# Nanobody design against a DUF2947 domain-containing protein

The target is a DUF2947 domain-containing protein from Gammaproteobacteria, and the sequence may cover just one domain of it.

Target sequence: MKYIPLSEYKHAWVFRHAELTVPAEDLEQIKPLTPTAANDLWRNNISKQGKNPDDLADDDWPMLPLSWDAKGHWQERWESDDAQMPEEIVEELNFNIGWTPETTVYYCIDSDAVIETRWDIFCRHWKNFLFFDDNTILIGRKRKQAVQFHQDGTFDIGVKGTVPSASE

The binder is a nanobody (VHH), numbered sequentially along its chain rather than by an antibody scheme.

Starting design: EVQLVESGGGLVQPGGSLRLSCTASGMDLIRYLTGWYRQAPGNQRELAATINSLGYTYYADSVKGRFTISRDKNTVYLQMNSLKPEDTAVYYCHLSMRPEGGTYTDYWGQGTQVTVSS

The target's site includes helix residues W13, W74, Q75, W78, E79 and F131, strand residues I109 and D110, and loops bearing K10, H17, E19, K51, N52, D54, D112 and D134. At the start, the binder's CDR2 lies against the aromatic residues, while CDR3 meets a polar patch rich in aspartates. Every structure here is computed, and every gain, loss or tie is an estimate rather than a measurement.

## Round 1: L54V

If the binder takes on L54V, its predicted engagement with the target will likely be preserved. In CDR2, both leucine and the shorter valine pack against target W74 and Q75, so the extra reach seems to matter little. L54 stays.

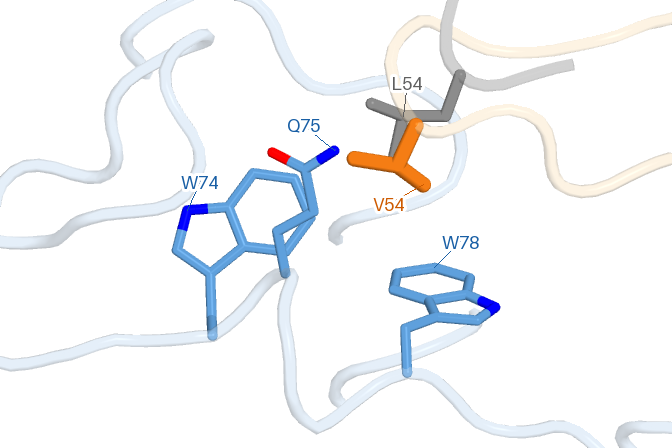
L54V beside target W74, Q75 and W78, with the old side chain gray, the new one orange and target residues blue. The close-ups each come from a single predicted structure, whose polar contacts are dashed; only those that persist from model to model count as bonds in the text.

## Round 2: S96D/G102W

S96D/G102W is predicted to be strongly unfavorable for binding. In CDR3, S96 only grazes target H11, and the G102 backbone hydrogen-bonds to target N52. The variant has no reliable pose. Added charge near an acidic patch or tryptophan's bulk could be responsible, but the two cannot be separated. Neither is kept.

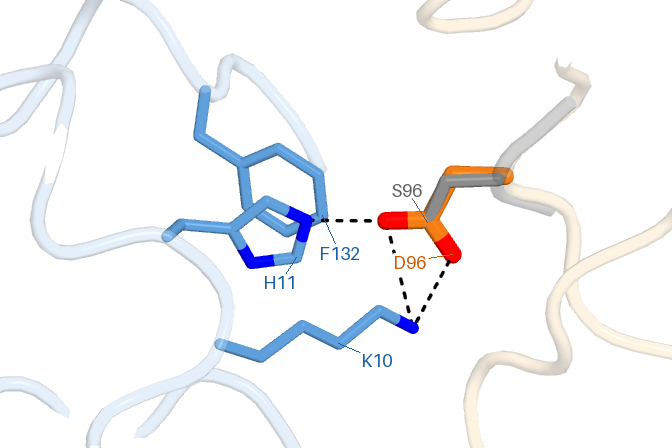
S96D with target K10, H11 and F132.

## Round 3: G101Y

The modeled complex suggests that G101Y greatly loosens binding relative to the best design so far. G101 in CDR3 just brushes target K51 and D55, yet with tyrosine the binder cannot be placed with confidence. The loop may need glycine's small size or backbone freedom, and G101 stays.

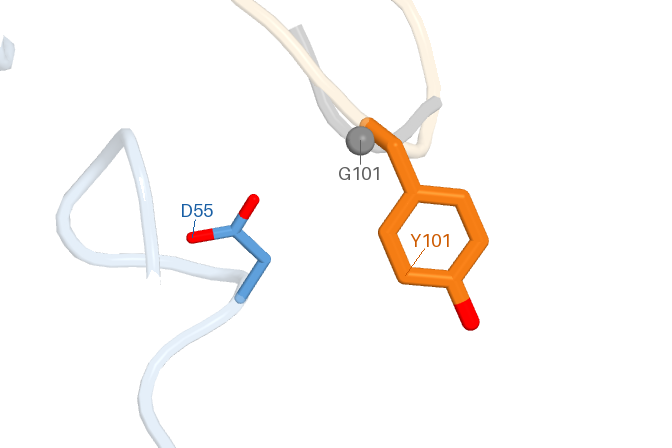
G101Y near target D55.

## Round 4: Y58L

Computationally, the binder carrying Y58L binds more favorably than the best design so far. Y58 in CDR2 packs against target W13 and H17. Leucine keeps both and adds E19, L20 and F131, suggesting that a branched aliphatic side chain fits this hollow better than a flat ring.

Binder L33 also gains packing on target F131, and the binder's Y59 backbone now hydrogen-bonds to target H17 and E19. Y58L is carried forward.

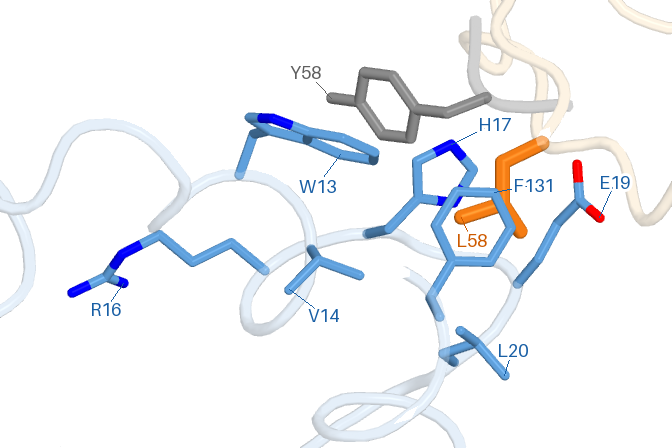
Y58L among target W13, H17, E19, L20 and F131.

## Round 5: Y56E

Y56E is expected to lower affinity for the target. Y56 in CDR2 packs against target W78 and E79 and hydrogen-bonds to the backbone of Q75. Glutamate touches W78 and F131, but loses that bond and puts a negative charge near E79. Repulsion and the missing ring probably both cost something. Y56 stays.

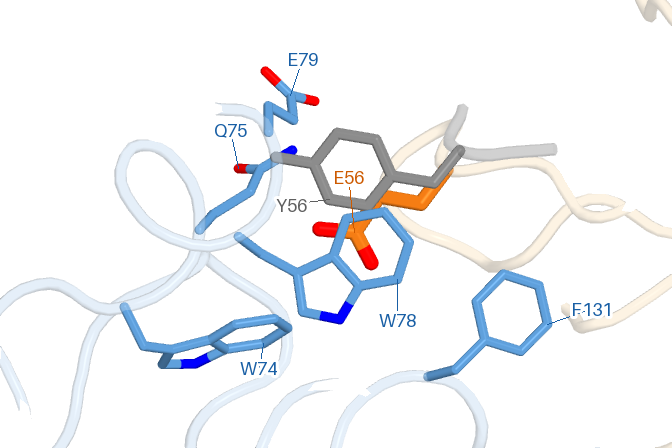
Y56E with target Q75, W78, E79 and F131.

## Round 6: Y56R

Y56R looks like a step backward in the prediction. Arginine packs on target W78 and forms a salt bridge with E79, but gives up the Q75 bond. Binder L33 also loses target F132, and binder Y59 its bond to H17, although binder S53 gains a bond to D133. With either charge faring worse, the ring seems more valuable than charge pairing. The change is dropped.

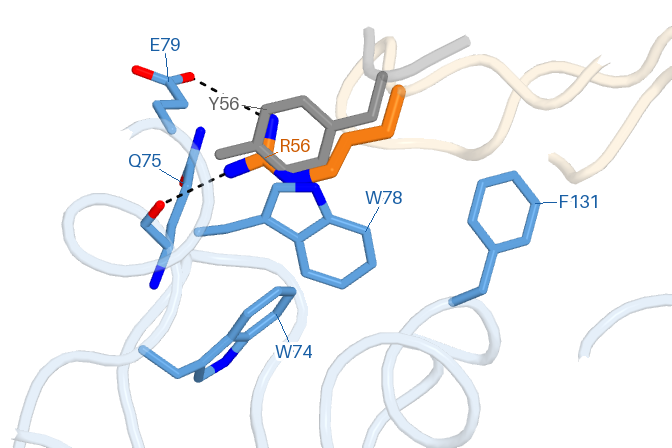
Y56R with target Q75, W78 and E79.

## Round 7: T57V/G101S

With T57V/G101S, the binder's modeled engagement will likely be impaired. In CDR2, T57 lightly touches target E19 and F131, and valine brushes only E19. S101 in CDR3 grazes D55 but no longer K51. The clearer loss is at binder R98, which gives up packing on target P53 and D110 and its salt bridge with D110. This round alone cannot say which change is responsible, and both are dropped.

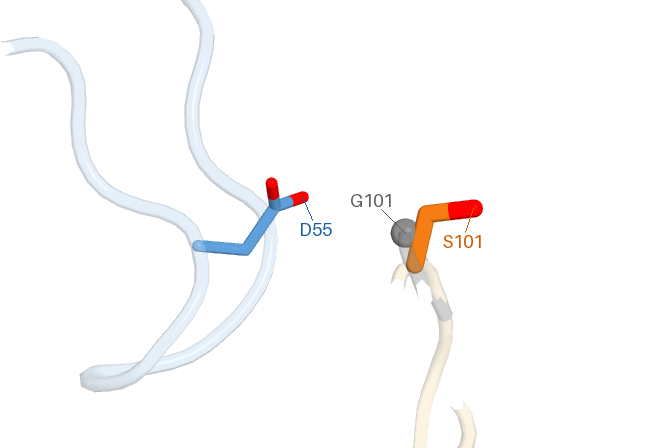
G101S near target D55.

## Round 8: Y59L

Y59L is computed to be highly unfavorable for binding. Y59 in CDR2 bonds to target H17 and E19 through its backbone, whereas leucine holds no lasting contact. Binder L33 loses target F132, and binder T50 and N52 lose packing and a hydrogen bond, respectively, with F131. New contacts from binder L33 and S53 do not compensate. The tyrosine side chain may hold this stretch of backbone in position, and it stays.

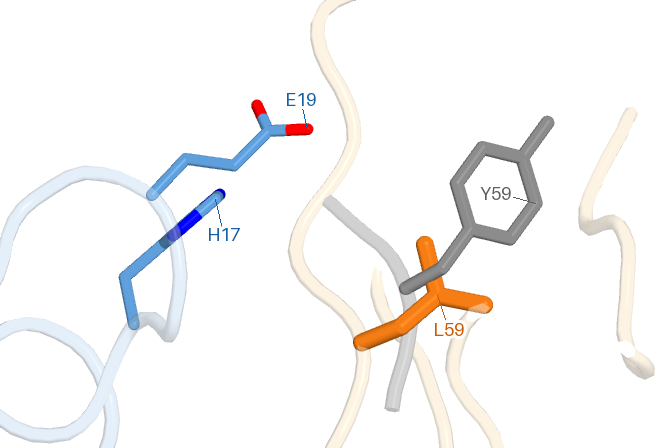
Y59L beside target H17 and E19.

## Round 9: Y59A

The modeled complex suggests that Y59A loosens binding. Alanine keeps the backbone bond to target H17 but loses the one to E19. This again points to a supporting role for tyrosine, though the contacts do not explain why alanine costs less than leucine. Y59 is retained.

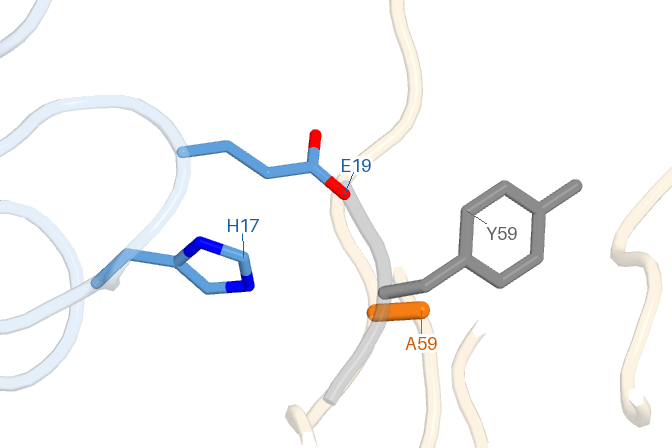
Y59A beside target H17 and E19.

## Round 10: G101A/T103D

Computationally, G101A/T103D binds far less favorably than the best design so far. In CDR3, G101 skims target K51 and D55, while T103 packs against K51, D110 and D112 and hydrogen-bonds to D112. No dependable pose emerges for the variant. Aspartate would face like charges, and alanine may restrict the loop, so either could contribute. Neither is kept.

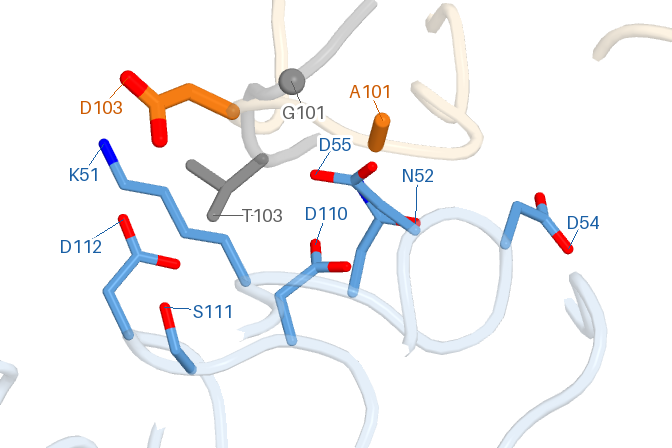
G101A/T103D laid onto the earlier design's pose, with target K51, D55, D110 and D112.

## Round 11: T50L/S53L

T50L/S53L is expected to lower affinity sharply. In CDR2, T50 packs against target W13 and F131, and S53 makes only glancing contact with D133 and Q151. The variant's placement is uncertain. L50 might crowd the aromatic rings, or L53 might suit its polar surroundings poorly. Both changes are dropped.

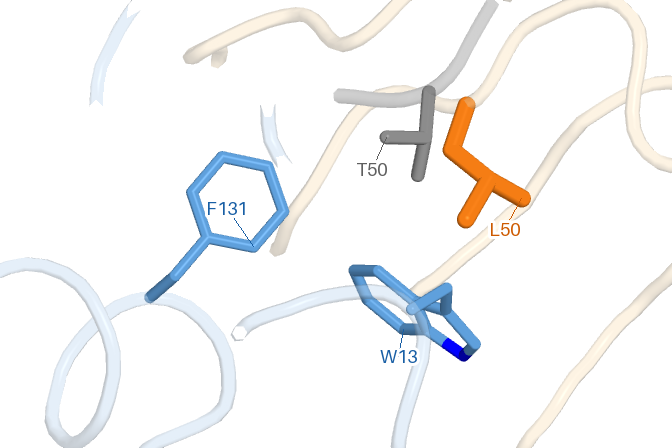
T50L beside target W13 and F131.

## Round 12: L58Y/T103G

In the model, L58Y/T103G looks like a long step backward. It removes the leucine packed among target W13, H17, E19, L20 and F131, along with the threonine bonded to D112, and leaves no trustworthy pose. The variant amounts to the starting design plus T103G. Since the start has a defined interface, the side chain at 103 probably helps secure CDR3. L58 and T103 stay.

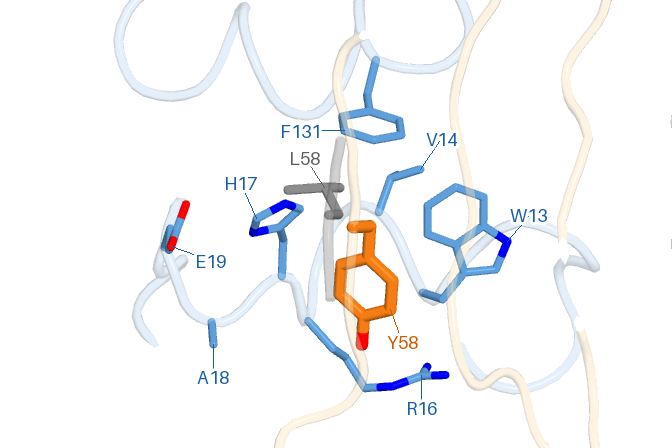
L58Y among target W13, H17, E19 and F131.

## Round 13: G101S

If the binder takes on G101S alone, its predicted engagement will likely be impaired. Serine again grazes only target D55, and binder R98 again loses its packing on P53 and D110 and its D110 salt bridge. G101S is therefore enough to reproduce the losses of round 7. Even a small side chain here appears to disturb the loop that presents R98, so G101 stays.

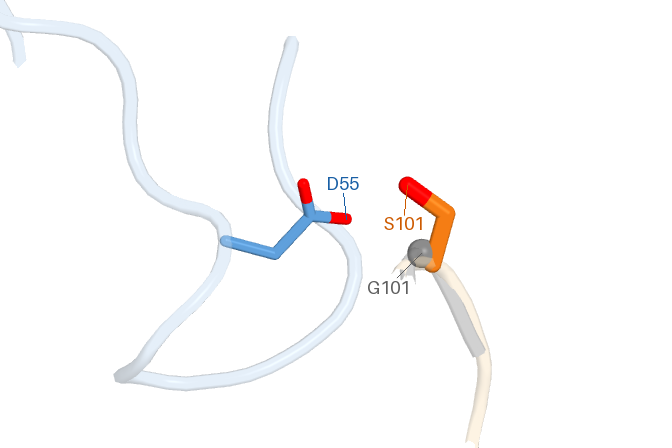
G101S near target D55.

## Round 14: Y56F

Y56F is predicted to be favorable for binding. Removing the hydroxyl from this CDR2 residue ends its bond to the target's Q75 backbone, but the ring keeps W78 and E79 and now also packs against W74 and Q75. Together with the glutamate and arginine results, this suggests that the position rewards an uncharged ring against the tryptophan-bearing helix. Y56F joins Y58L.

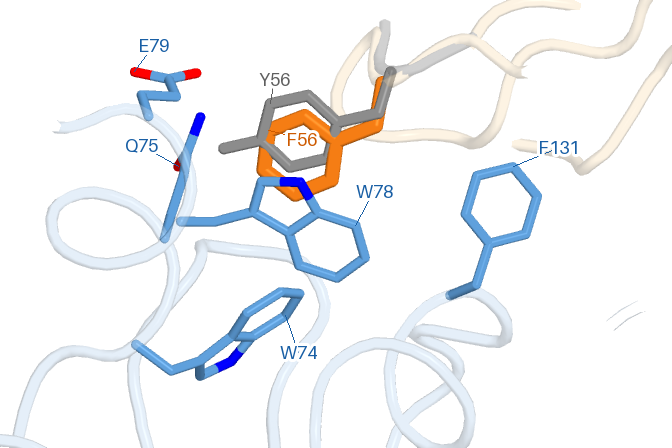
Y56F against target W74, Q75, W78 and E79.

## Round 15: Y59R/G101Y

The modeled complex suggests that Y59R/G101Y loosens binding drastically. The changes replace the CDR2 tyrosine whose backbone bonds to target H17 and E19 and the CDR3 glycine near K51 and D55. No convincing pose results. G101Y alone did the same in round 3, so arginine's own effect is unknown. Neither is kept.

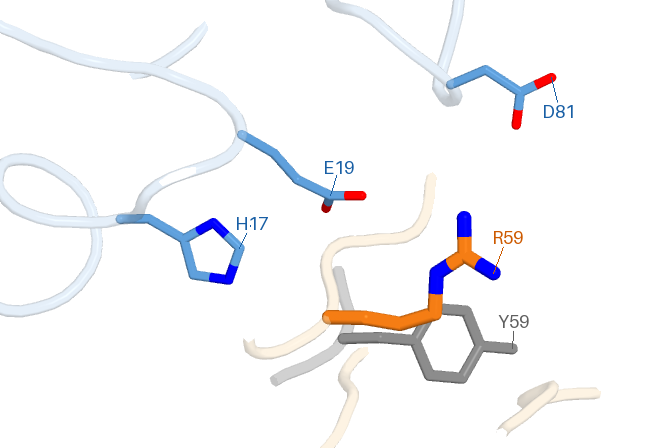
Y59R with target H17, E19 and D81.

## Round 16: G102R/T103N

Computationally, G102R/T103N binds more favorably than the best design so far. In CDR3, R102 keeps glycine's backbone bond to target N52. T103 packs on target D110 and D112 and bonds to D112. Asparagine retains these contacts, adds packing on K51, and hydrogen-bonds to target N52 and S111.

Binder G101 gains a backbone bond to target K51 and binder D106 a salt bridge with K10, while binder Y104 loses packing on I109 and a bond to D134. An amide can both donate and accept hydrogen bonds, and arginine may complement the acidic surroundings, but the gain belongs to the pair. Both are carried forward.

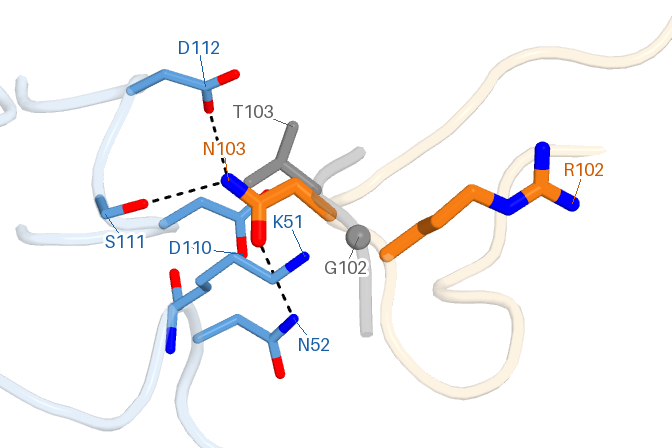
G102R/T103N with target K51, N52, D110, S111 and D112.

## Round 17: Y32H

Y32H is expected to leave affinity about intact. Neither tyrosine nor histidine at this CDR1 position makes a persistent contact with the target, which fits the tie. Y32 stays.

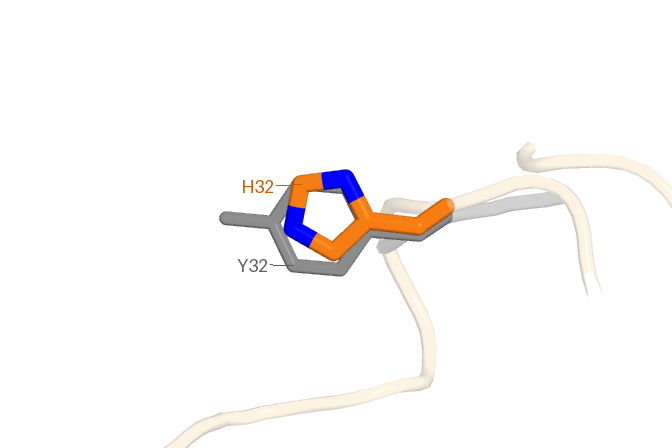
Y32H, with no target residue close enough to be drawn.

## Round 18: N103V

N103V looks like a major step backward in the prediction. Valine still packs on target D110 and D112, but loses K51 and the hydrogen bonds to target N52, S111 and D112. Binder R98 loses its D110 salt bridge, G101 its K51 bond and L58 its W13 packing. New packing by binder Y104 on target I109 and F132 does not make up for this. Filling the space is apparently not enough without polar groups, and N103 stays.

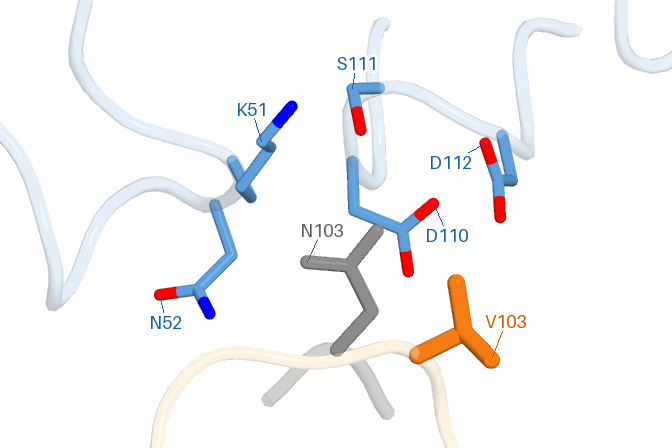
N103V with target K51, N52, D110, S111 and D112.

## The final design

The best design overall carries Y56F/Y58L/G102R/T103N. It is predicted to bind far better than the start, and its interface is modeled with confidence.

Final sequence: EVQLVESGGGLVQPGGSLRLSCTASGMDLIRYLTGWYRQAPGNQRELAATINSLGFTLYADSVKGRFTISRDKNTVYLQMNSLKPEDTAVYYCHLSMRPEGRNYTDYWGQGTQVTVSS

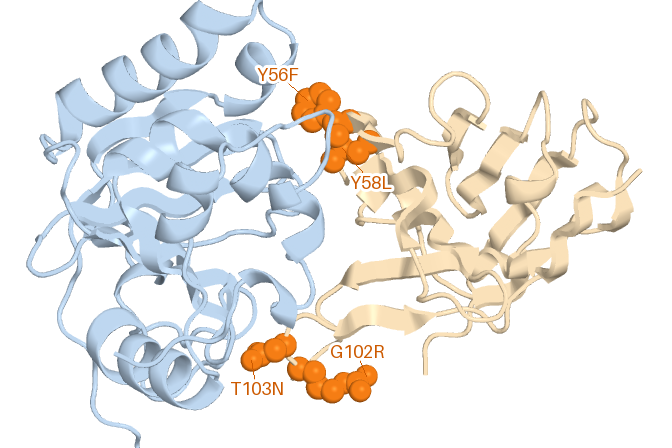
The whole final complex, with the target pale blue, the binder pale orange and the side chains that differ from the start as orange spheres.

## What this target wants from a binder

On the aromatic side, the predictions favor close nonpolar packing. Binder L58 sits among target W13, H17, E19, L20 and F131, and F56 lies against W78 and E79, where either charge fares worse. Binder L33, L47 and T50 complete the cover over target W13, F131 and F132. Position 54 accepts leucine or valine, while 59 favors tyrosine, probably to support its backbone contact.

On the acidic side, the predictions favor charge pairing and hydrogen bonds. Binder R98 forms salt bridges with target D54, D110 and D134, and binder D106 pairs with K10, though neither was varied. Position 103 favors a neutral hydrogen-bonding side chain, with asparagine alongside R102 the best combination tried. Position 101 favors glycine despite its sparse contacts.

The models argue against charge at 56, a return to tyrosine at 58, leucine or alanine at 59, a side chain at 101, and valine or glycine at 103. S96D/G102W, G101A/T103D and T50L/S53L are also disfavored as pairs.